# Reading a minibinder interface on GADD45 gamma

The starting design is a 64-residue minibinder with three helices. It lays its first and third helices against a helical face of human GADD45 gamma (growth arrest and DNA damage-inducible protein GADD45 gamma).

Starting design: PPRPFRLLERVSRELSEEFPDNPRIRRAIREAYERIFPRIEDSPSGFFMIMFDTFTEYVEEALN

Target: MTLEEVRGQDTVPESTARMQGAGKALHELLLSAQRQGCLTAGVYESAKVLNVDPDNVTFCVLAAGEEDEGDIALQIHFTLIQAFCCENDIDIVRVGDVQRLAAIVGAGEEAGAPGDLHCILISNPNEDAWKDPALEKLSLFCEESRSVNDWVPSITLPE

Predicted structure:
């Protein structure tokens, strides 16, 4: 069917569906990592973890919104973390909605979380749950993004 | 080339492109090389915090 071939080649819905799927996977991974106690939050706290135990880090999220524009220190920190992740084969994405991210991880932070959510690391727990389907989807998303030279792709978290 | 210098070369290139007219960035790059060079036999992951602290130190001095 010619019509289906044209749809498969020229449509935007496949690209939108892939972005929505990545957003759901990231949401699920954040909740799972938080419940398992393998989520690190904060730029400085994340840098310490990357410095000491990078082989146990499976995923990185950099978050910055419009209020962070012009923050030169944050831009430098992001460049350092991005370079490290890329050189050490750690999948990394950026998120533009810091408030939505805070709502997701804040739902489980009754113990008093730090105020810095600009960088979040997800570590691999030494348990049987290391094959997380959400992590597999995100890993594929990041690999596909790299194939078109997008090394730190953006993800939109679902509402 | 050793892993710590490869990372520092990448960081130096990207920051120089992002902040081409910032003398504090150039100074921080030089300081990072000087701090890492005598420790080149240490673990590659140990150099990241040296870089992180070096750049943070120089930028925060300008802001404060």
């Amino acid at each position: 069917m010619t019509l289906e071939e044209v749809r498969g080649q020229d449509t935007v819905p496949e690209s939108t569906a892939r972005m929505q799927g990545a957003g759901k996977a990231l949401h699920e991974l954040l909740l799972s990592a938080q419940r398992q106690g393998c989520l690190t939050a904060g730029v400085y706290e994340s840098a310490k973890v990357l410095n000491v135990d990078p082989d146990n880090v499976t995923f990185c999220v950099l978050a910055a919104g419009e209020e962070d524009e012009g923050d030169i220190a944050l831009q430098i920190h992001f460049t350092l973390i991005q370079a490290f992740c890329c050189e050490n084969d750690i999948d990394i994405v950026r998120v533009g909605d810091v408030q939505r991210l805070a709502a997701i991880v804040g739902a489980g932070e009754e113990a008093g979380a730090p105020g810095d959510l600009h960088c979040i690391l997800i570590s691999n727990p030494n348990e049987d749950a290391w094959k997380d389907p959400a992590l597999e989807k995100l890993s594929l998303f990041c690999e596909e993004s790299r194939s078109v030279n997008d090394w730190v792709p953006s993800i939109t978290l679902p509402e | 080339p050793p892993r710590p210098f490869r990372l520092l070369e990448r960081v130096s290139r990207e920051l120089s492109e992002e902040f081409p007219d910032n003398p504090r960035i150039r100074r921080a790059i030089r300081e990072a090389y000087e701090r890492i060079f005598p420790r080149i036999e240490d673990s590659p992951s140990g150099f990241f915090m040296i870089m992180f602290d070096t750049f943070t130190e120089y930028v925060e001095e300008a802001l404060n």

From binder helix 3, Phe48 and Phe52 cover a largely hydrophobic target patch that includes Ala47, Leu80 and Phe84, while binder Met49 lies beside target Asn51. Helix 1 follows the target from Ile76 to Glu87, which forms salt bridges with binder Arg6 and Arg10.

Every structure and binding effect here is a computer prediction, not a measurement. All mutations are in the binder, and each mutant is made from, and compared with, the best design so far.

## Mutant 1

With p.Glu14Ile and p.Phe48Thr, computed binding goes down. Binder Phe48 touches target Ala47, Leu50, Leu80, Ile81 and Phe84, whereas threonine reaches only Asn51 and Phe84. The missing ring probably outweighs the closer packing of binder Ile14 on target Thr79, though the two effects cannot be separated.

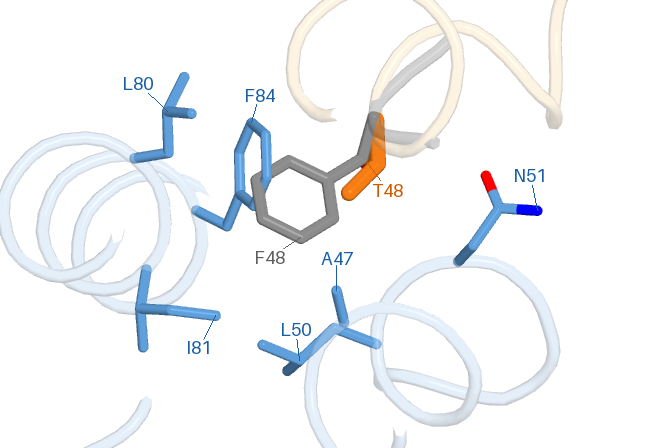
p.Phe48Thr, with the old side chain gray, the new one orange and target residues, including Leu50, Leu80 and Phe84, blue. Throughout, dashed lines are the polar contacts of just the one model drawn; a bond that most other predictions lack is treated as absent in the text.

## Mutant 2

The helix 3 mutation p.Phe52Asn sends computed binding down. The ring spans target Val43, Tyr44, Ala47, His77 and Leu80, while asparagine keeps Leu80 and hydrogen-bonds to His77. A polar bond seems a poor substitute for broad hydrophobic coverage.

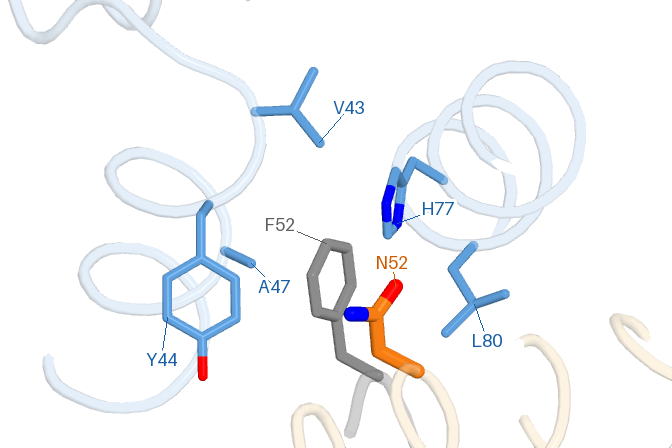
p.Phe52Asn among target Val43, Tyr44, His77 and Leu80.

## Mutant 3

When p.Leu7Lys and p.Asp53Met come together, computed binding goes down sharply. Binder position 7 loses target Ala83 and Phe84, keeping only Glu87, while position 53 just grazes target Tyr44 either way. Placing a charge beside a nonpolar surface is the likelier cause.

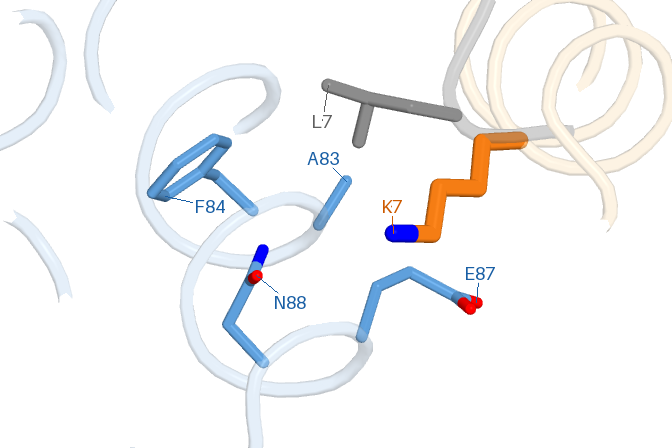
p.Leu7Lys beside target Ala83, Phe84 and Glu87.

## Mutant 4

For p.Met49Gln with p.Thr56Ser, computed binding goes down slightly. Glutamine retains target Asn51 but gives up methionine's packing against Tyr44, Ala47 and Lys48, which may explain the small cost. Serine preserves threonine's hydrogen bond to target His77.

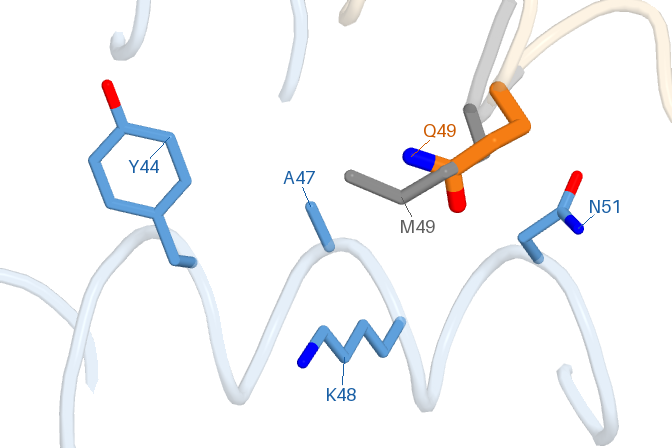
p.Met49Gln near target Tyr44, Ala47, Lys48 and Asn51.

## Mutant 5

Combining p.Gly46Thr and p.Phe48Arg takes computed binding far down. Arginine hydrogen-bonds to the backbone of target Leu50 and forms a salt bridge with Glu87, but of the ring's packing only Phe84 remains. Binder Thr46, in a loop, has no lasting target contact. Lost hydrophobic packing is again the main suspect, although replacing a flexible glycine could also matter.

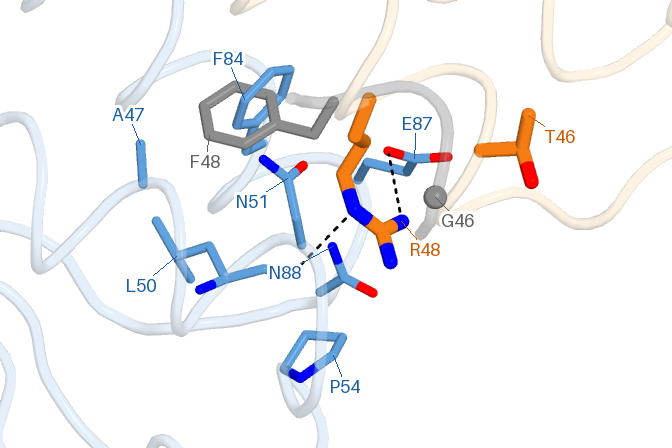
p.Phe48Arg and p.Gly46Thr with target Leu50, Asn51, Phe84 and Glu87.

## Mutant 6

After p.Arg10Lys in helix 1, computed binding is about unchanged. Lysine still rests on target Ala83 but lacks arginine's salt bridge to Glu87, and the bridge from binder Arg6 disappears too. These charge pairs appear to contribute little here. The starting design remains the best design so far.

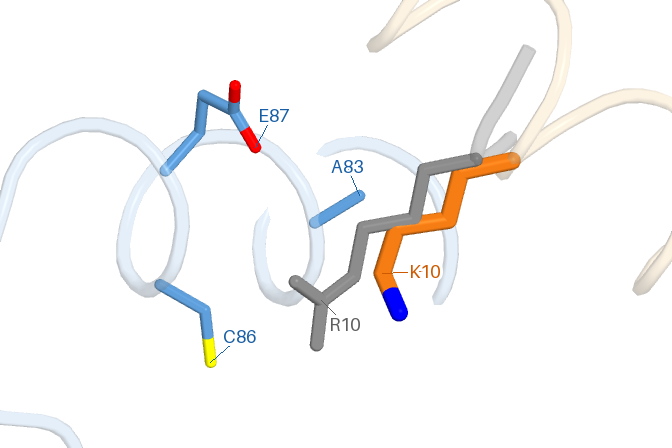
p.Arg10Lys beside target Ala83, Cys86 and Glu87.

## Mutant 7

With p.Arg10Trp, computed binding goes up. Tryptophan also keeps target Ala83 and gives up Glu87. Since lysine does the same without benefit, the gain plausibly comes from covering the small alanine with a broad, largely nonpolar ring. Binder Phe52 also reaches target Ile81. This becomes the best design so far, and Trp10 is carried forward.

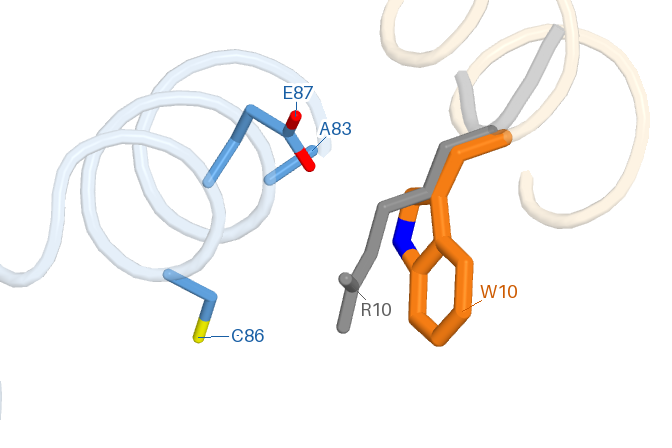
p.Arg10Trp beside target Ala83, Cys86 and Glu87.

## Mutant 8

Pairing p.Arg3Ala with p.Ser45Arg drives computed binding steeply down. In the best design so far, binder Arg3 leans on target Glu87 and hydrogen-bonds to Asn88, and alanine does neither. In the loop, serine's faint touch on target Asn51 gives way to arginine contacts with Pro54 and Asp55, the latter a salt bridge. Either mutation could be responsible.

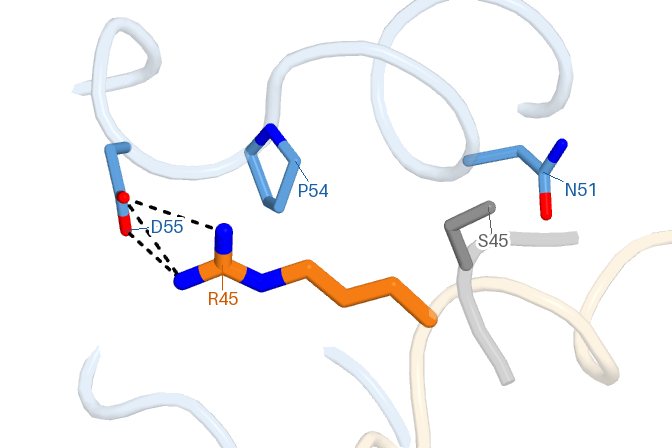
p.Ser45Arg near target Asn51, Pro54 and Asp55.

## Mutant 9

With p.Met49Trp and p.Met51Ile, computed binding goes down by a large margin. Tryptophan keeps target Ala47, Lys48 and Asn51 but loses Tyr44, and isoleucine largely withdraws from target Leu80. These modest contact changes do not readily explain so large a drop.

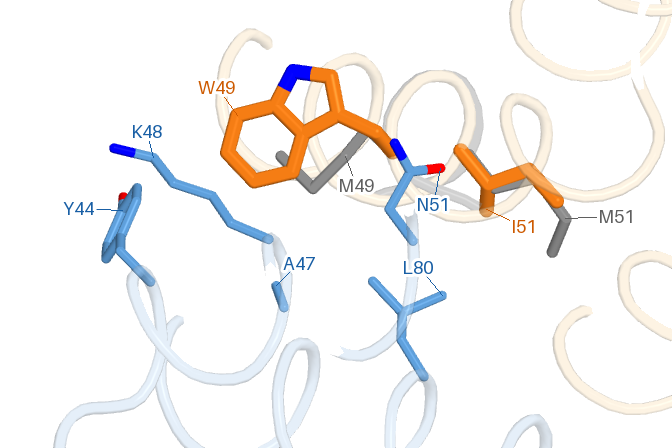
p.Met49Trp and p.Met51Ile with target Tyr44, Lys48, Asn51 and Leu80.

## Mutant 10

The mutation p.Leu7Trp brings computed binding down. Like leucine, tryptophan sits on target Ala83 and Phe84, but it loses Glu87, and binder Val11 and Met51 both come off target Leu80. The double ring may be too bulky for its neighbours to stay seated.

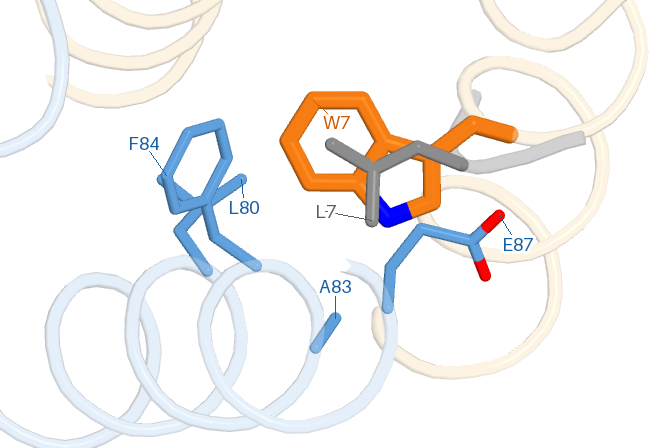
p.Leu7Trp among target Leu80, Ala83, Phe84 and Glu87.

## Mutant 11

Under p.Met49Tyr, computed binding holds roughly steady. Tyrosine loses target Tyr44 but keeps Ala47, Lys48 and Asn51. The hydrogen bond to target Asn51 comes from the binder's backbone, so it can survive a change of side chain. The mutation is not kept.

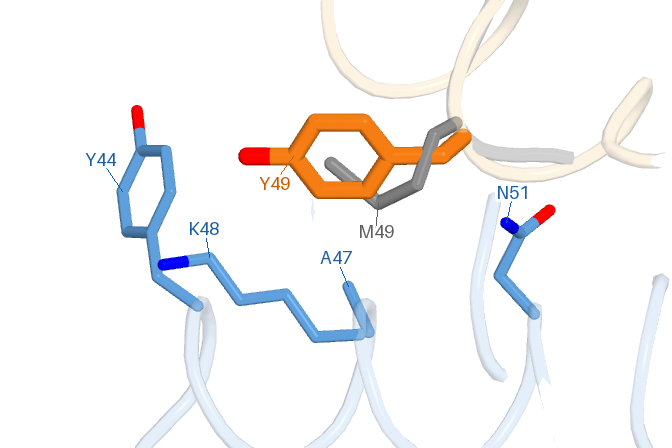
p.Met49Tyr near target Tyr44, Ala47, Lys48 and Asn51.

## Mutant 12

Together, p.Phe48His and p.Thr56Met send computed binding far down. The binder can no longer be placed reliably, so its new contacts cannot be interpreted. The pair alters both the ring facing target Leu80 and Phe84 and the hydroxyl bonded to target His77, and either loss could matter.

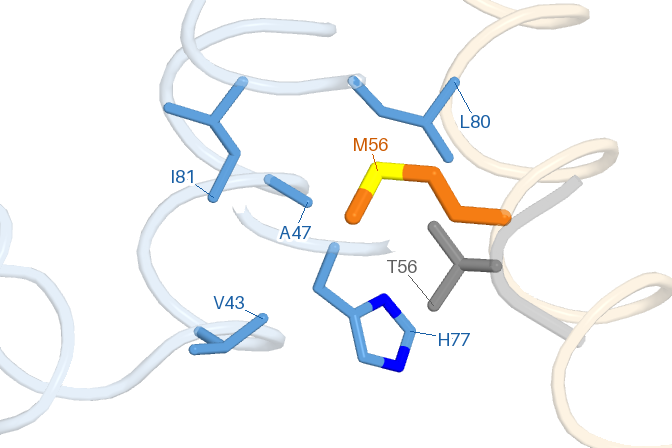
p.Thr56Met near target Val43, His77 and Leu80, with the old binder overlaid on the new pose.

## Mutant 13

With p.Arg6Tyr, computed binding goes down sharply. Arginine's salt bridge to target Glu87 is lost, and tyrosine finds no stable partner. Mutant 6 loses that bridge harmlessly, so a wider rearrangement is a likelier cause: binder Pro2 now meets target Cys86 and Trp151, while binder Phe48 loses target Leu50 and its backbone bond to Asn51.

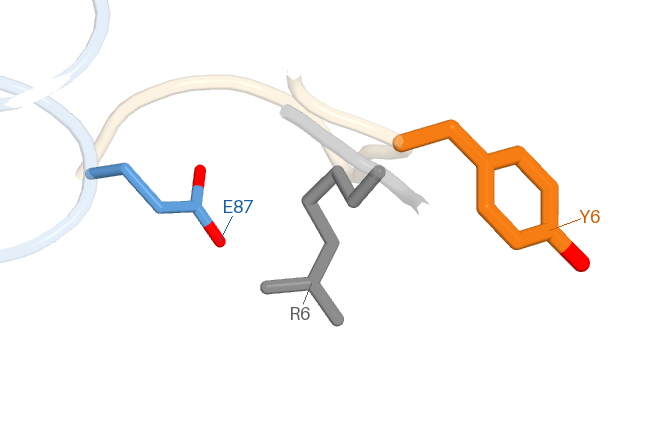
p.Arg6Tyr and target Glu87.

## Mutant 14

For p.Leu7Phe with p.Met51Ile, computed binding goes up slightly. Phenylalanine keeps target Ala83 and Phe84 while releasing Glu87, and isoleucine only brushes target Leu80, where methionine packs. A single ring may fit position 7 better than tryptophan does, but neither mutation is tested alone. Both are carried into the new best design so far.

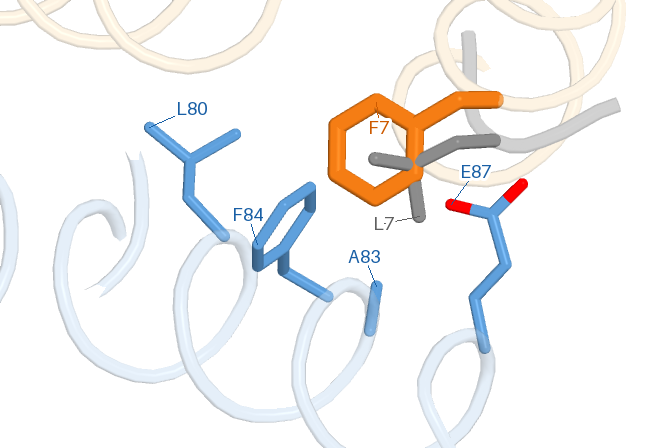
p.Leu7Phe among target Leu80, Ala83, Phe84 and Glu87.

## Mutant 15

After p.Glu9Asp in helix 1, computed binding goes up. Neither side chain makes a lasting target contact. Elsewhere, binder Ile25 shifts from target Ile76 to Ile72, which binder Leu63 also reaches, while some other packing is lost. The contacts do not explain the gain. Asp9 joins the best design so far.

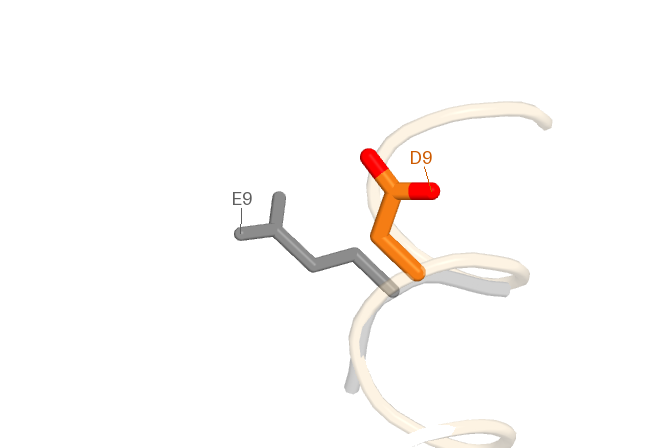
p.Glu9Asp, with no target residue near enough to draw.

## Mutant 16

The loop mutation p.Gly46His moves computed binding down. Glycine scarcely meets target Asn51, whereas histidine forms a backbone-to-backbone hydrogen bond with it. However, binder Trp10 leaves target Ala83 and binder Phe52 leaves target Leu80, suggesting that the loop change costs more valuable packing.

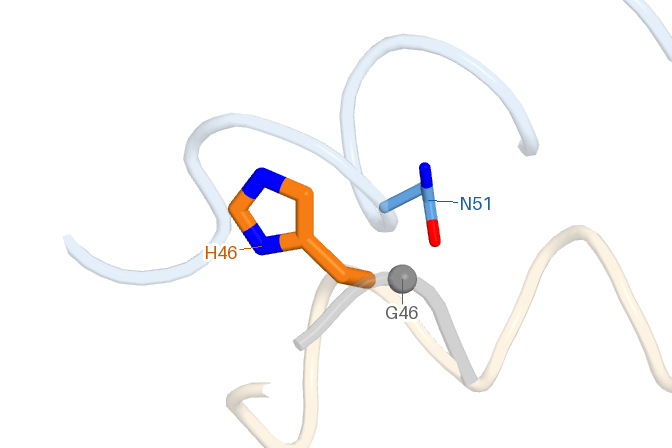
p.Gly46His and target Asn51.

## Mutant 17

With p.Trp10Arg and p.Glu57Arg, computed binding goes down. Binder Arg10 keeps target Ala83 and regains its salt bridge to Glu87, while binder position 57 has no steady contact before or after. The result fits the preference for tryptophan in mutant 7, although the charge reversal may contribute.

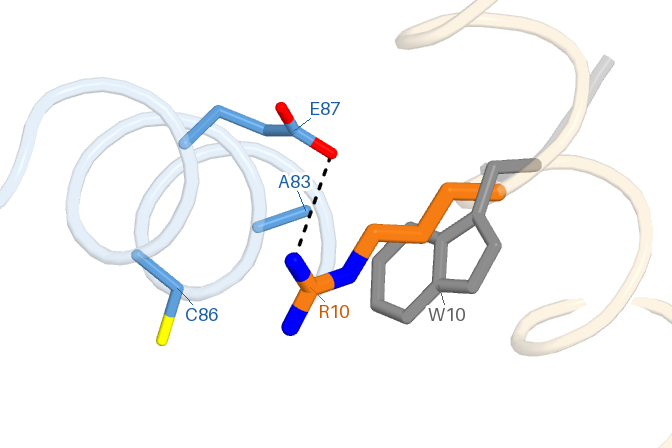
p.Trp10Arg beside target Ala83, Cys86 and Glu87.

## Mutant 18

Introducing p.Arg3Asn takes computed binding down. Arginine forms a salt bridge with target Glu87 and a hydrogen bond with Asn88, while the shorter, neutral asparagine hardly reaches Glu87. Length and positive charge both seem useful at this end of helix 1.

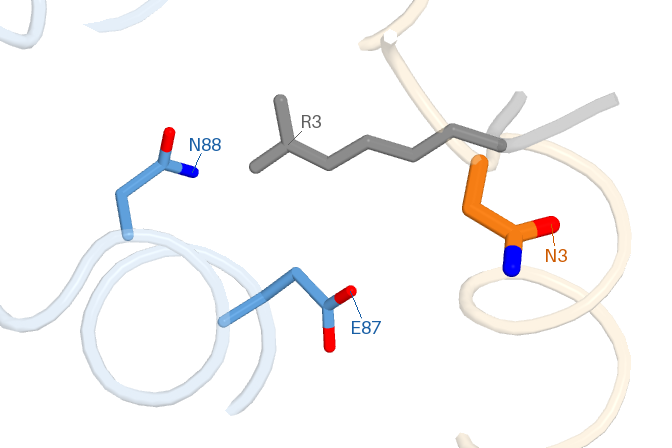
p.Arg3Asn near target Glu87 and Asn88.

## Mutant 19

With p.Val59Ala in helix 3, computed binding goes down. Valine rests against target Ile76, whereas alanine touches Ala73, and binder Ile25 and Leu63 both lose target Ile72. The smaller side chain probably fills this hydrophobic region less well, so valine stays.

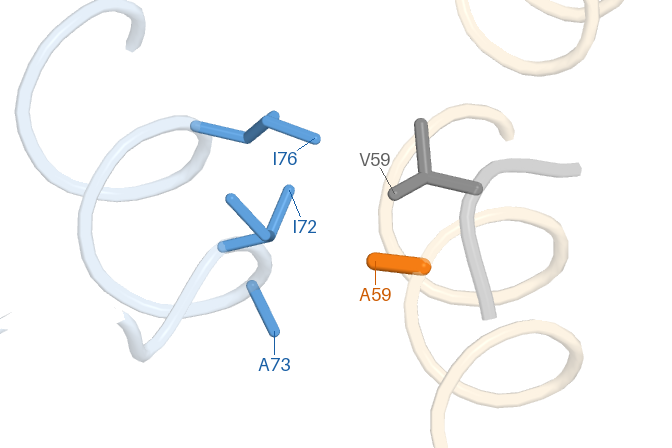
p.Val59Ala among target Ile72, Ala73 and Ile76.

## The final design and what the target wants

The overall best is mutant 15, carrying p.Leu7Phe, p.Glu9Asp, p.Arg10Trp and p.Met51Ile. Its computed binding is far above that of the starting design, and its interface is predicted with confidence.

Final design: PPRPFRFLDWVSRELSEEFPDNPRIRRAIREAYERIFPRIEDSPSGFFMIIFDTFTEYVEEALN

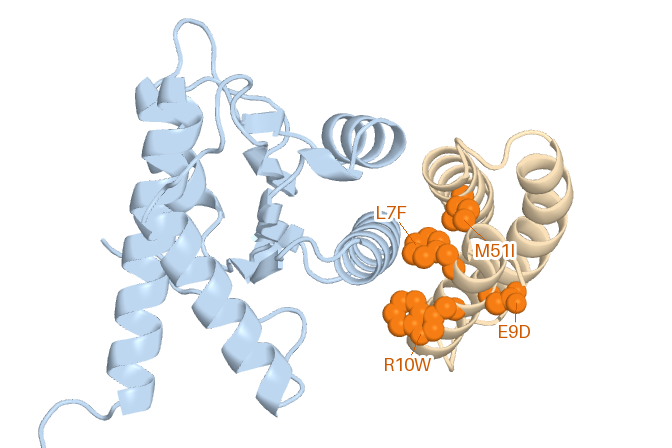
The whole final complex, with the target pale blue, the binder pale orange and the side chains that differ from the start as orange spheres.

The predictions favor a hydrophobic centre, with binder Phe48 and Phe52 spread over the target surface around Ala47, Leu80 and Ile81. On helix 1, they favor tryptophan at position 10 over target Ala83, and phenylalanine or leucine at position 7 against target Ala83 and Phe84. At position 59, near target Ile76, valine does better than alanine.

Around this centre, the predictions favor binder Arg3 reaching target Glu87 and Asn88. The best design also keeps hydrogen bonds from binder Glu18 and Thr56 to target Thr79 and His77, respectively. Binder position 49 accepts methionine or tyrosine, Arg6 and Gly46 are worth retaining, and Asp9 is preferred for no evident reason.

The changes to avoid are polar or charged replacements for binder Phe48 and Phe52, and tryptophan or probably lysine at position 7. On this surface, mutants that gain a hydrogen bond or salt bridge while giving up central hydrophobic packing repeatedly have lower predicted binding.